A binder to this site on the bacterial large ribosomal subunit protein bL21 has to cover β-strands on which hydrophobic side chains lie among charged ones and exposed backbone groups. The binder here is a nanobody, numbered sequentially along its chain, as is the target. All structures and outcomes are computed predictions, with no measurements behind them.

Target sequence: MYAVIKTGGKQYRVAAGEKLKVEQLAGEVGAAVTIGDVLLVSDGEALRVGAPRVTGASVTATVLAHGRGDKIGIFKMRRRKHYRKNQGHRQNYTELRIDSING

Starting nanobody: EVQLVESGGGLVQPGGSLRLSCAASGFTEDDDYMSWVRQAPGKGLEWIGRIFESGRTFYNPSLKSLVTISRDNSKNTLYLQMNSLRAEDTATYYCARLLVDRYDPGRVQMIWGQGTTVTVSS

A model of the two together, with the target as the first chain:
Amino acid sequence: MYAVIKTGGKQYRVAAGEKLKVEQLAGEVGAAVTIGDVLLVSDGEALRVGAPRVTGASVTATVLAHGRGDKIGIFKMRRRKHYRKNQGHRQNYTELRIDSING
Amino acid sequence: EVQLVESGGGLVQPGGSLRLSCAASGFTEDDDYMSWVRQAPGKGLEWIGRIFESGRTFYNPSLKSLVTISRDNSKNTLYLQMNSLRAEDTATYYCARLLVDRYDPGRVQMIWGQGTTVTVSS
């Protein structure tokens, strides 16, 4: 079972027990967050597709950390010499543990 | 850049059959989520089924007896065969695909086609 969520203008595929880094979210480390922008829920064989959101679906997660780090896309862009070789383009992120997919 | 284009819609009489196509352009992906979804006028989206790159299919149980999803990987084309059509099958039919970001595998993007309209009427 997995869901596709939208947060910080980006979409992520998530499953319960999984860790992932997303665009920075508010919340203290250890706090629970609920993400209501669920675009899709895959429940074994069944698929629920939102327009744009799946009604009644949510994802509950725990904040594990906040930080700044490099993205792979930023690193590739830096390797293109016609772009300004700028290694300072780092994104603030929040690391989450996905606790449950509800709905 | 991936684009999806549906075709094959039109007017069909009750009891008739129709095959819809969804041509994908721009790329084949590593983890393949190709789906058919429909929206009747004034209604929400209804999932029809999905097919994996392996050819394995999953269907909405309420539609399973009426539809067959197939794919031709050499043409990057997804098909929806519909039989015994009824007036309630009148809808816009969309194909959809979930792309995994090449560089950040936790990131995805839902790609939708423009839709093709099927009208089932006497």

Initially, CDR3 runs along target Lys10 to Arg13, while CDR2 and the framework meet the target between Ser42 and Ala51. Each step alters the template, the best design so far, and is compared with it.

The binder with Arg107Phe is predicted to underperform the template. In CDR3, Arg107 rests against target Lys10 and Tyr12, despite sharing the lysine's charge. Phenylalanine removes that charge, but the variant has no reliable pose, so the cause of the loss is unclear.

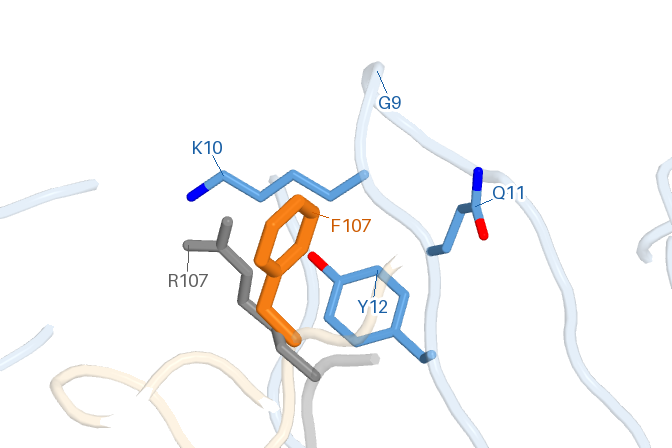
Arg107Phe is shown near target Lys10, Gln11 and Tyr12, with the old side chain gray, the new one orange and target residues blue. Throughout, dashed lines are the polar contacts of just the one model drawn; the text counts only contacts that most of the models share.

When Tyr33Phe is applied, binding should strengthen greatly. In CDR1, Tyr33 only grazes target Tyr2, whereas Phe33 packs against target Leu47. Hydrogen bonds also appear from binder Asp32, Arg50 and Pro105 to target Tyr2, Ala46 and Arg13, respectively. Losing the hydroxyl probably lets the ring settle on a hydrophobic patch and draws neighboring loops closer. This variant becomes the template.

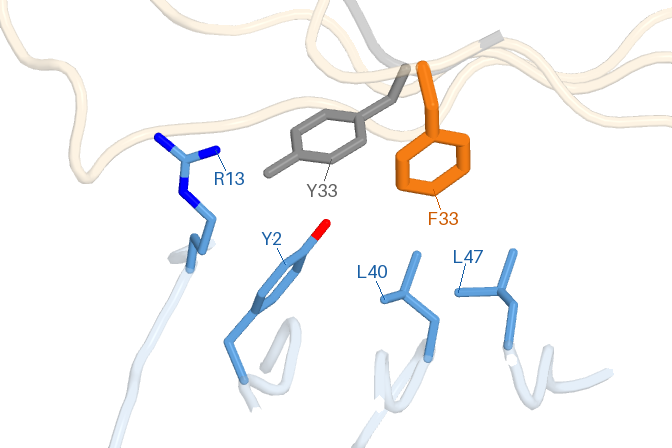
Tyr33Phe is shown with target Tyr2, Arg13, Leu40 and Leu47.

In silico, the Val108Gln variant's affinity declines sharply. Val108 in CDR3 contacts target Val4, Gln11, Tyr12 and Arg13, and pairs its backbone with that of Gln11. The variant cannot be placed with confidence; a longer, polar side chain plausibly fits this spot poorly.

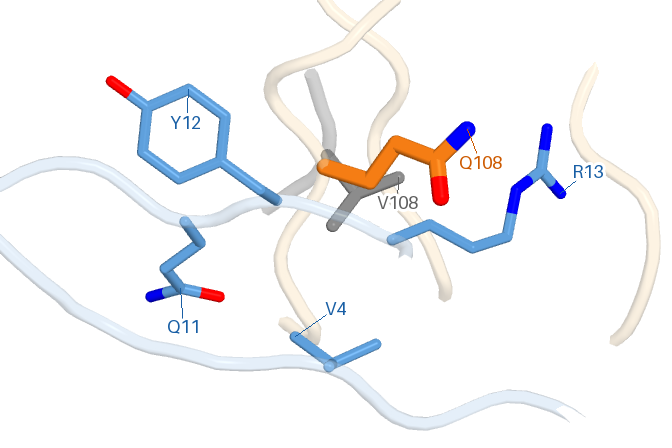
Val108Gln is overlaid on the template's pose beside target Val4, Gln11, Tyr12 and Arg13.

For mutant Arg107Gln, predicted binding is preserved. Glutamine stays against target Lys10 without the like charge, but gives up the contact with target Tyr12. The two effects may cancel, and the template keeps arginine.

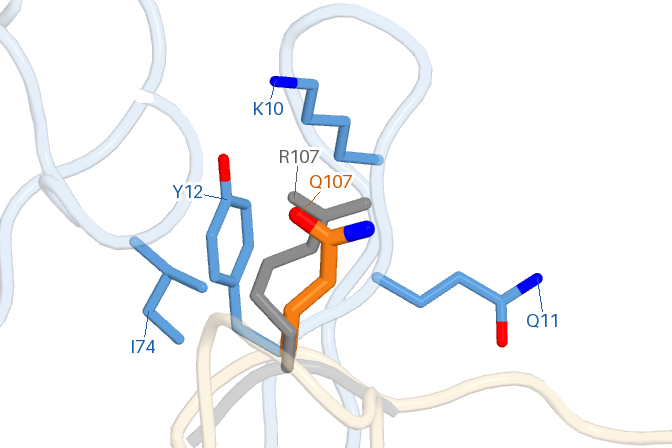
Arg107Gln is shown with target Lys10, Gln11, Tyr12 and Ile74.

The binder with Val100Asp is expected to underperform the template. Val100 in CDR3 scarcely reaches target Arg13. Aspartate forms a salt bridge with that arginine, but the backbone of binder Pro105 loses its hydrogen bond to it. The new pairing may not repay that loss and the cost of desolvating a carboxylate.

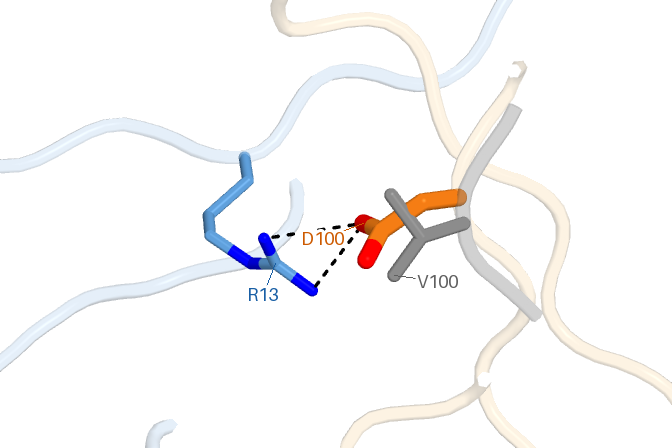
Val100Asp is shown with target Arg13.

When Phe58Val and Arg107Thr are applied together, binding should weaken greatly. Val58 in CDR2 still meets target Glu45, and Thr107 keeps target Lys10 but not Tyr12. Binder Arg56 and Asp104 gain salt bridges to target Glu45 and Lys10, and binder Phe33 reaches target Leu40. However, hydrogen bonds vanish from binder Asp32 to target Tyr2 and from binder Arg50 to the target backbone at Gly44 and Ala46. These losses may outweigh the gains, though neither change can be blamed alone.

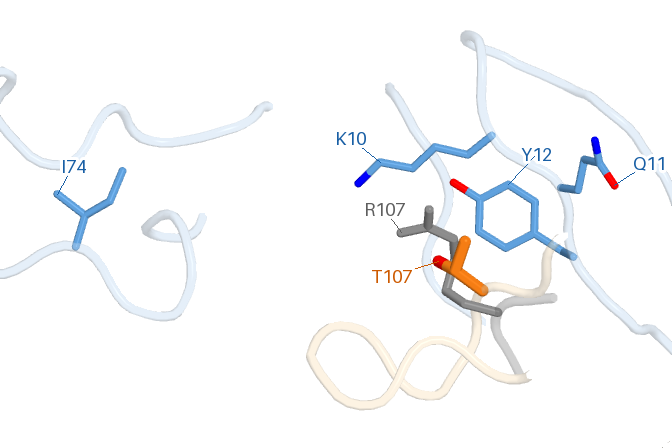
Arg107Thr is shown with target Lys10, Gln11, Tyr12 and Ile74.

With Arg50Leu and Arg107Pro, computed affinity falls far below the template's, and no dependable pose emerges. Arg50 in CDR2 lies against target Leu47 and hydrogen-bonds to target Ser42 and the backbone of Gly44, Glu45 and Ala46. A leucine side chain cannot supply those bonds, but proline also constrains CDR3, so their contributions are unresolved.

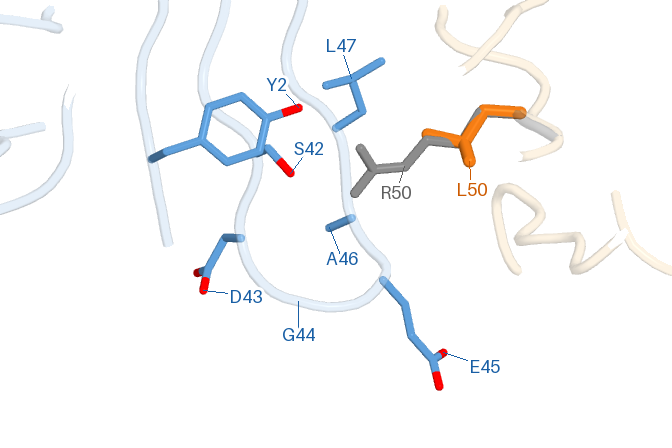
Arg50Leu is overlaid on the template's pose beside target Tyr2 and Ser42 through Leu47.

For mutant Met110Ser, predicted binding is greatly diminished. Met110 in CDR3 covers target Leu40 and makes a backbone hydrogen bond to target Gln11. The variant's placement is uncertain, but serine is probably too small and polar to replace the hydrophobic contact.

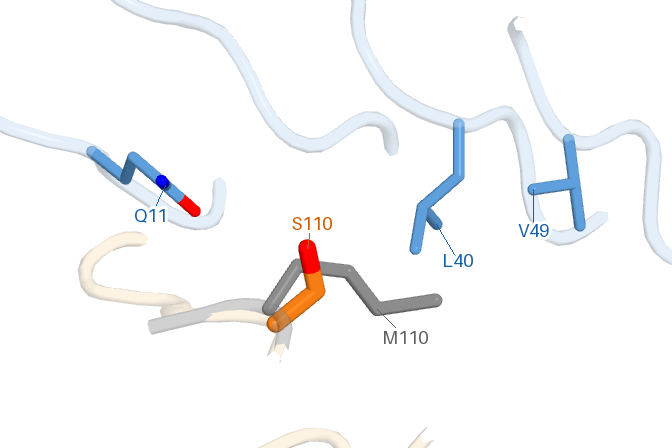
Met110Ser is overlaid on the template's pose beside target Gln11, Leu40 and Val49.

The binder with Phe33Thr and Arg50Tyr is predicted to underperform the template by a wide margin. Both original residues touch target Leu47, and the variant lacks a well-defined pose. Threonine offers less hydrophobic surface, and tyrosine cannot reproduce arginine's spread of hydrogen bonds; either or both could be responsible.

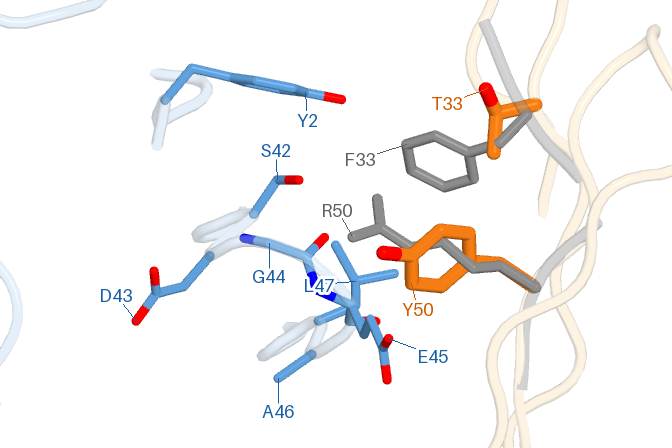
Arg50Tyr and Phe33Thr are overlaid on the template's pose beside target Tyr2 and Ser42 through Leu47.

When Asp32Ile and Met110Leu are applied, binding should strengthen. In CDR1, Asp32 has a hydrogen bond to target Tyr2 and a salt bridge with target Arg13; Ile32 instead packs against that arginine. Leu110 retains methionine's contacts with target Gln11 and Leu40, while binder Pro105 loses its bond to target Arg13. These contacts do not clearly explain the gain. Both changes enter the template.

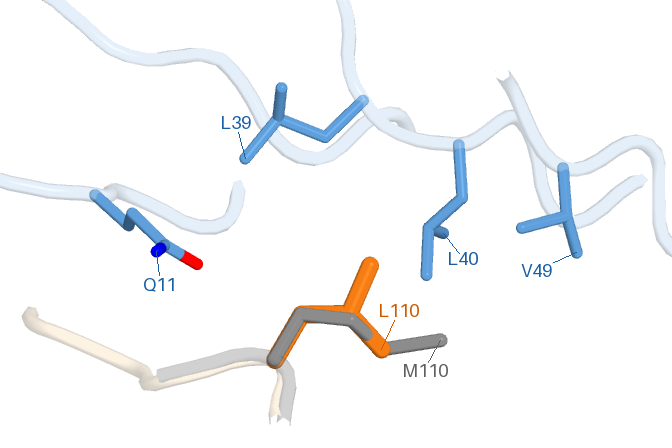
Met110Leu is shown with target Gln11, Leu39, Leu40 and Val49.

In silico, the Ile32Asp variant's affinity is on par with the template's. This reversal restores the polar contacts with target Tyr2 and Arg13, which apparently serve as well as isoleucine's packing when Leu110 is present. Ile32 stays.

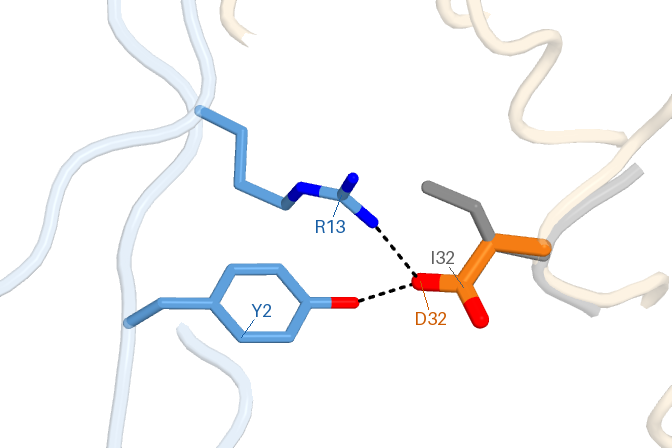
Ile32Asp is shown with target Tyr2 and Arg13.

For the mutant combining Ile32Asp and Arg107Glu, modelled binding is preserved. Here Asp32 makes no consistent contact, and Glu107 only skims target Lys10, Gln11 and Tyr12. Reversing the charge beside the lysine produces no salt bridge, and the template stands.

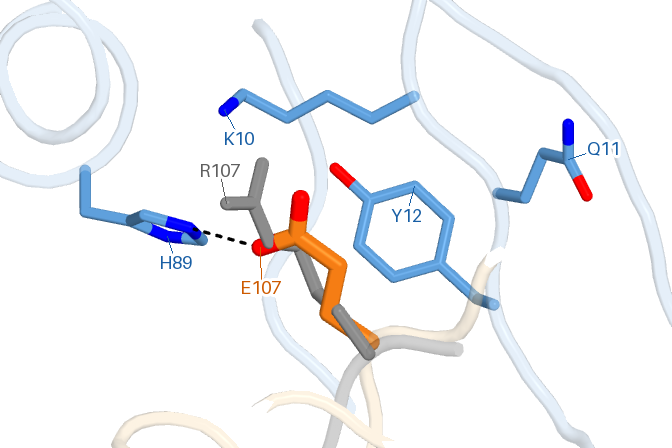
Arg107Glu is shown with target Lys10, Gln11, Tyr12 and His89.

The binder with Gln109Glu is predicted to match the template. Either residue at this CDR3 position makes only marginal contact with target Gln11, so the added charge probably has little to act on. Gln109 is retained.

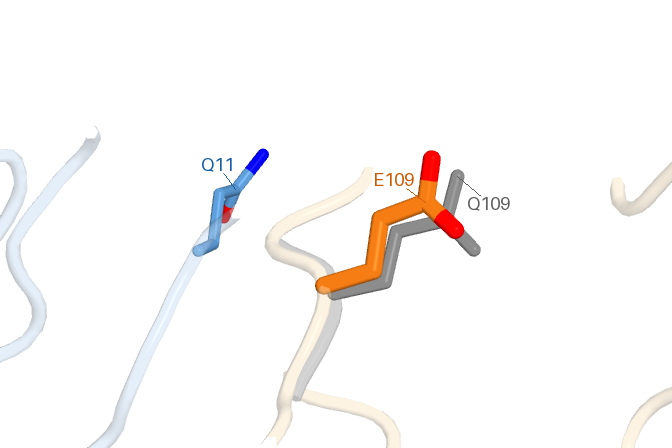
Gln109Glu is shown with target Gln11.

When Arg107Pro is applied alone, binding should weaken. Arginine's packing against target Lys10 and Tyr12 gives way to glancing contact with target Gln11 and Tyr12. Proline may also restrict the backbone next to binder Val108, which pairs with the target strand.

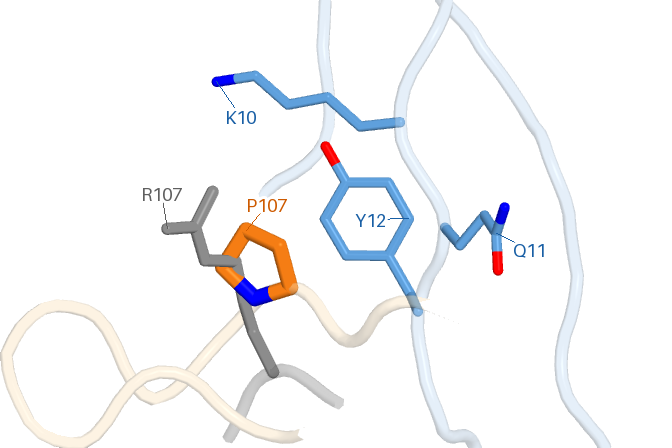
Arg107Pro is shown with target Lys10, Gln11 and Tyr12.

In silico, the Gly106Gln variant's affinity improves over the template's. In the template's CDR3, Gly106 merely brushes target Tyr12 and Arg13. Gln106 makes a backbone-to-backbone hydrogen bond with target Arg13, as glycine does in the starting design, and its side chain bonds to the backbone of target Lys19. Binder Pro105 also regains its bond to target Arg13. The amide's reach probably helps anchor the loop, and the change is carried forward.

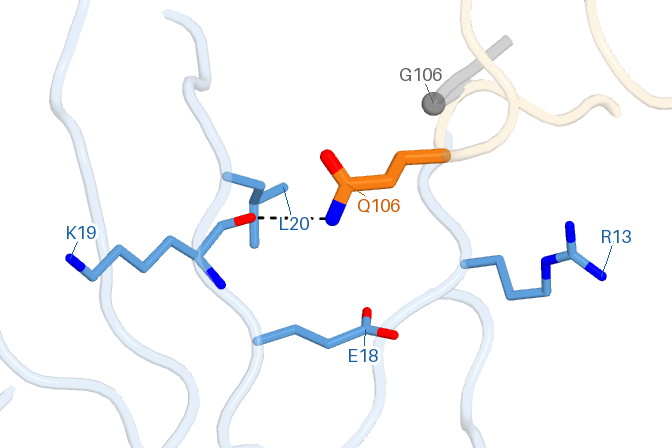
Gly106Gln is shown with target Arg13, Glu18, Lys19 and Leu20.

For mutant Leu110Met, predicted binding is preserved. Both residues cover target Leu40 and keep the backbone bond to target Gln11, and leucine stays. Separate reversals at binder positions 32 and 110 are thus both neutral, albeit on different templates, so the earlier joint gain cannot be assigned to either.

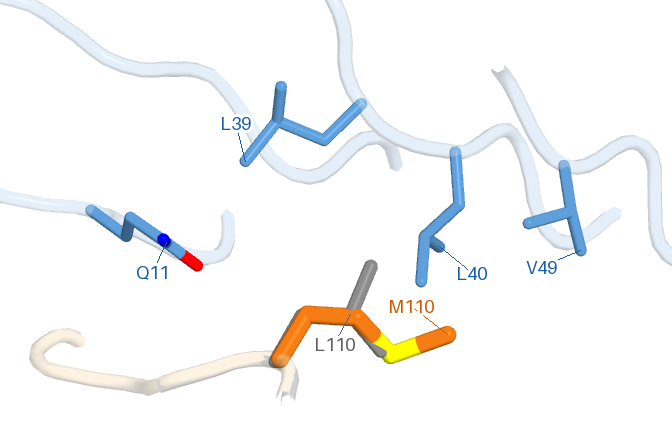
Leu110Met is shown with target Gln11, Leu39, Leu40 and Val49.

The binder with Ser35Thr is expected to match the template. Ser35 in CDR1 hardly meets target Leu47, while threonine, with its extra methyl group, packs against it. That addition is apparently too small to matter and is not adopted.

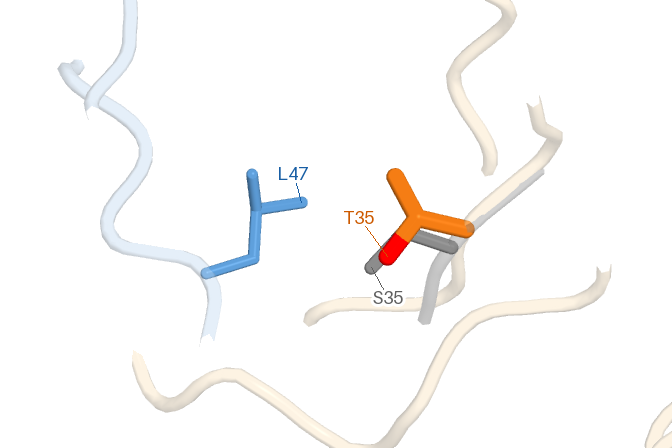
Ser35Thr is shown with target Leu47.

The best design overall carries Asp32Ile, Tyr33Phe, Gly106Gln and Met110Leu. Its interface is modelled with confidence, and it is predicted to bind far better than the start.

Final nanobody: EVQLVESGGGLVQPGGSLRLSCAASGFTEDDIFMSWVRQAPGKGLEWIGRIFESGRTFYNPSLKSLVTISRDNSKNTLYLQMNSLRAEDTATYYCARLLVDRYDPQRVQLIWGQGTTVTVSS

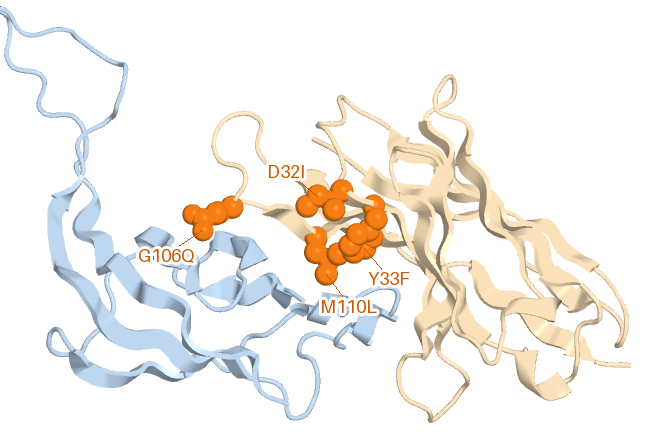
The final complex is shown with the target pale blue, the binder pale orange and side chains that differ from the start as orange spheres.

The predictions favor a binder that covers the target's hydrophobic strand residues and hydrogen-bonds to its exposed backbone. For packing, they favor phenylalanine over tyrosine at binder position 33 against target Leu47, valine at 108 against target Val4, and leucine or methionine at 110 against target Leu40. For backbone recognition, they favor Gln106 and probably Arg50, although the latter is replaced only in paired changes. Binder framework residues Leu45, Trp47 and Trp112 add packing but are never varied.

Binder position 32 accepts isoleucine or aspartate, 35 and 109 tolerate conservative changes, and 107 appears to suit long polar side chains regardless of charge. The predictions argue against polar replacements at 108 or 110, phenylalanine or proline at 107, and salt bridges gained at the expense of existing backbone hydrogen bonds, as with aspartate at 100.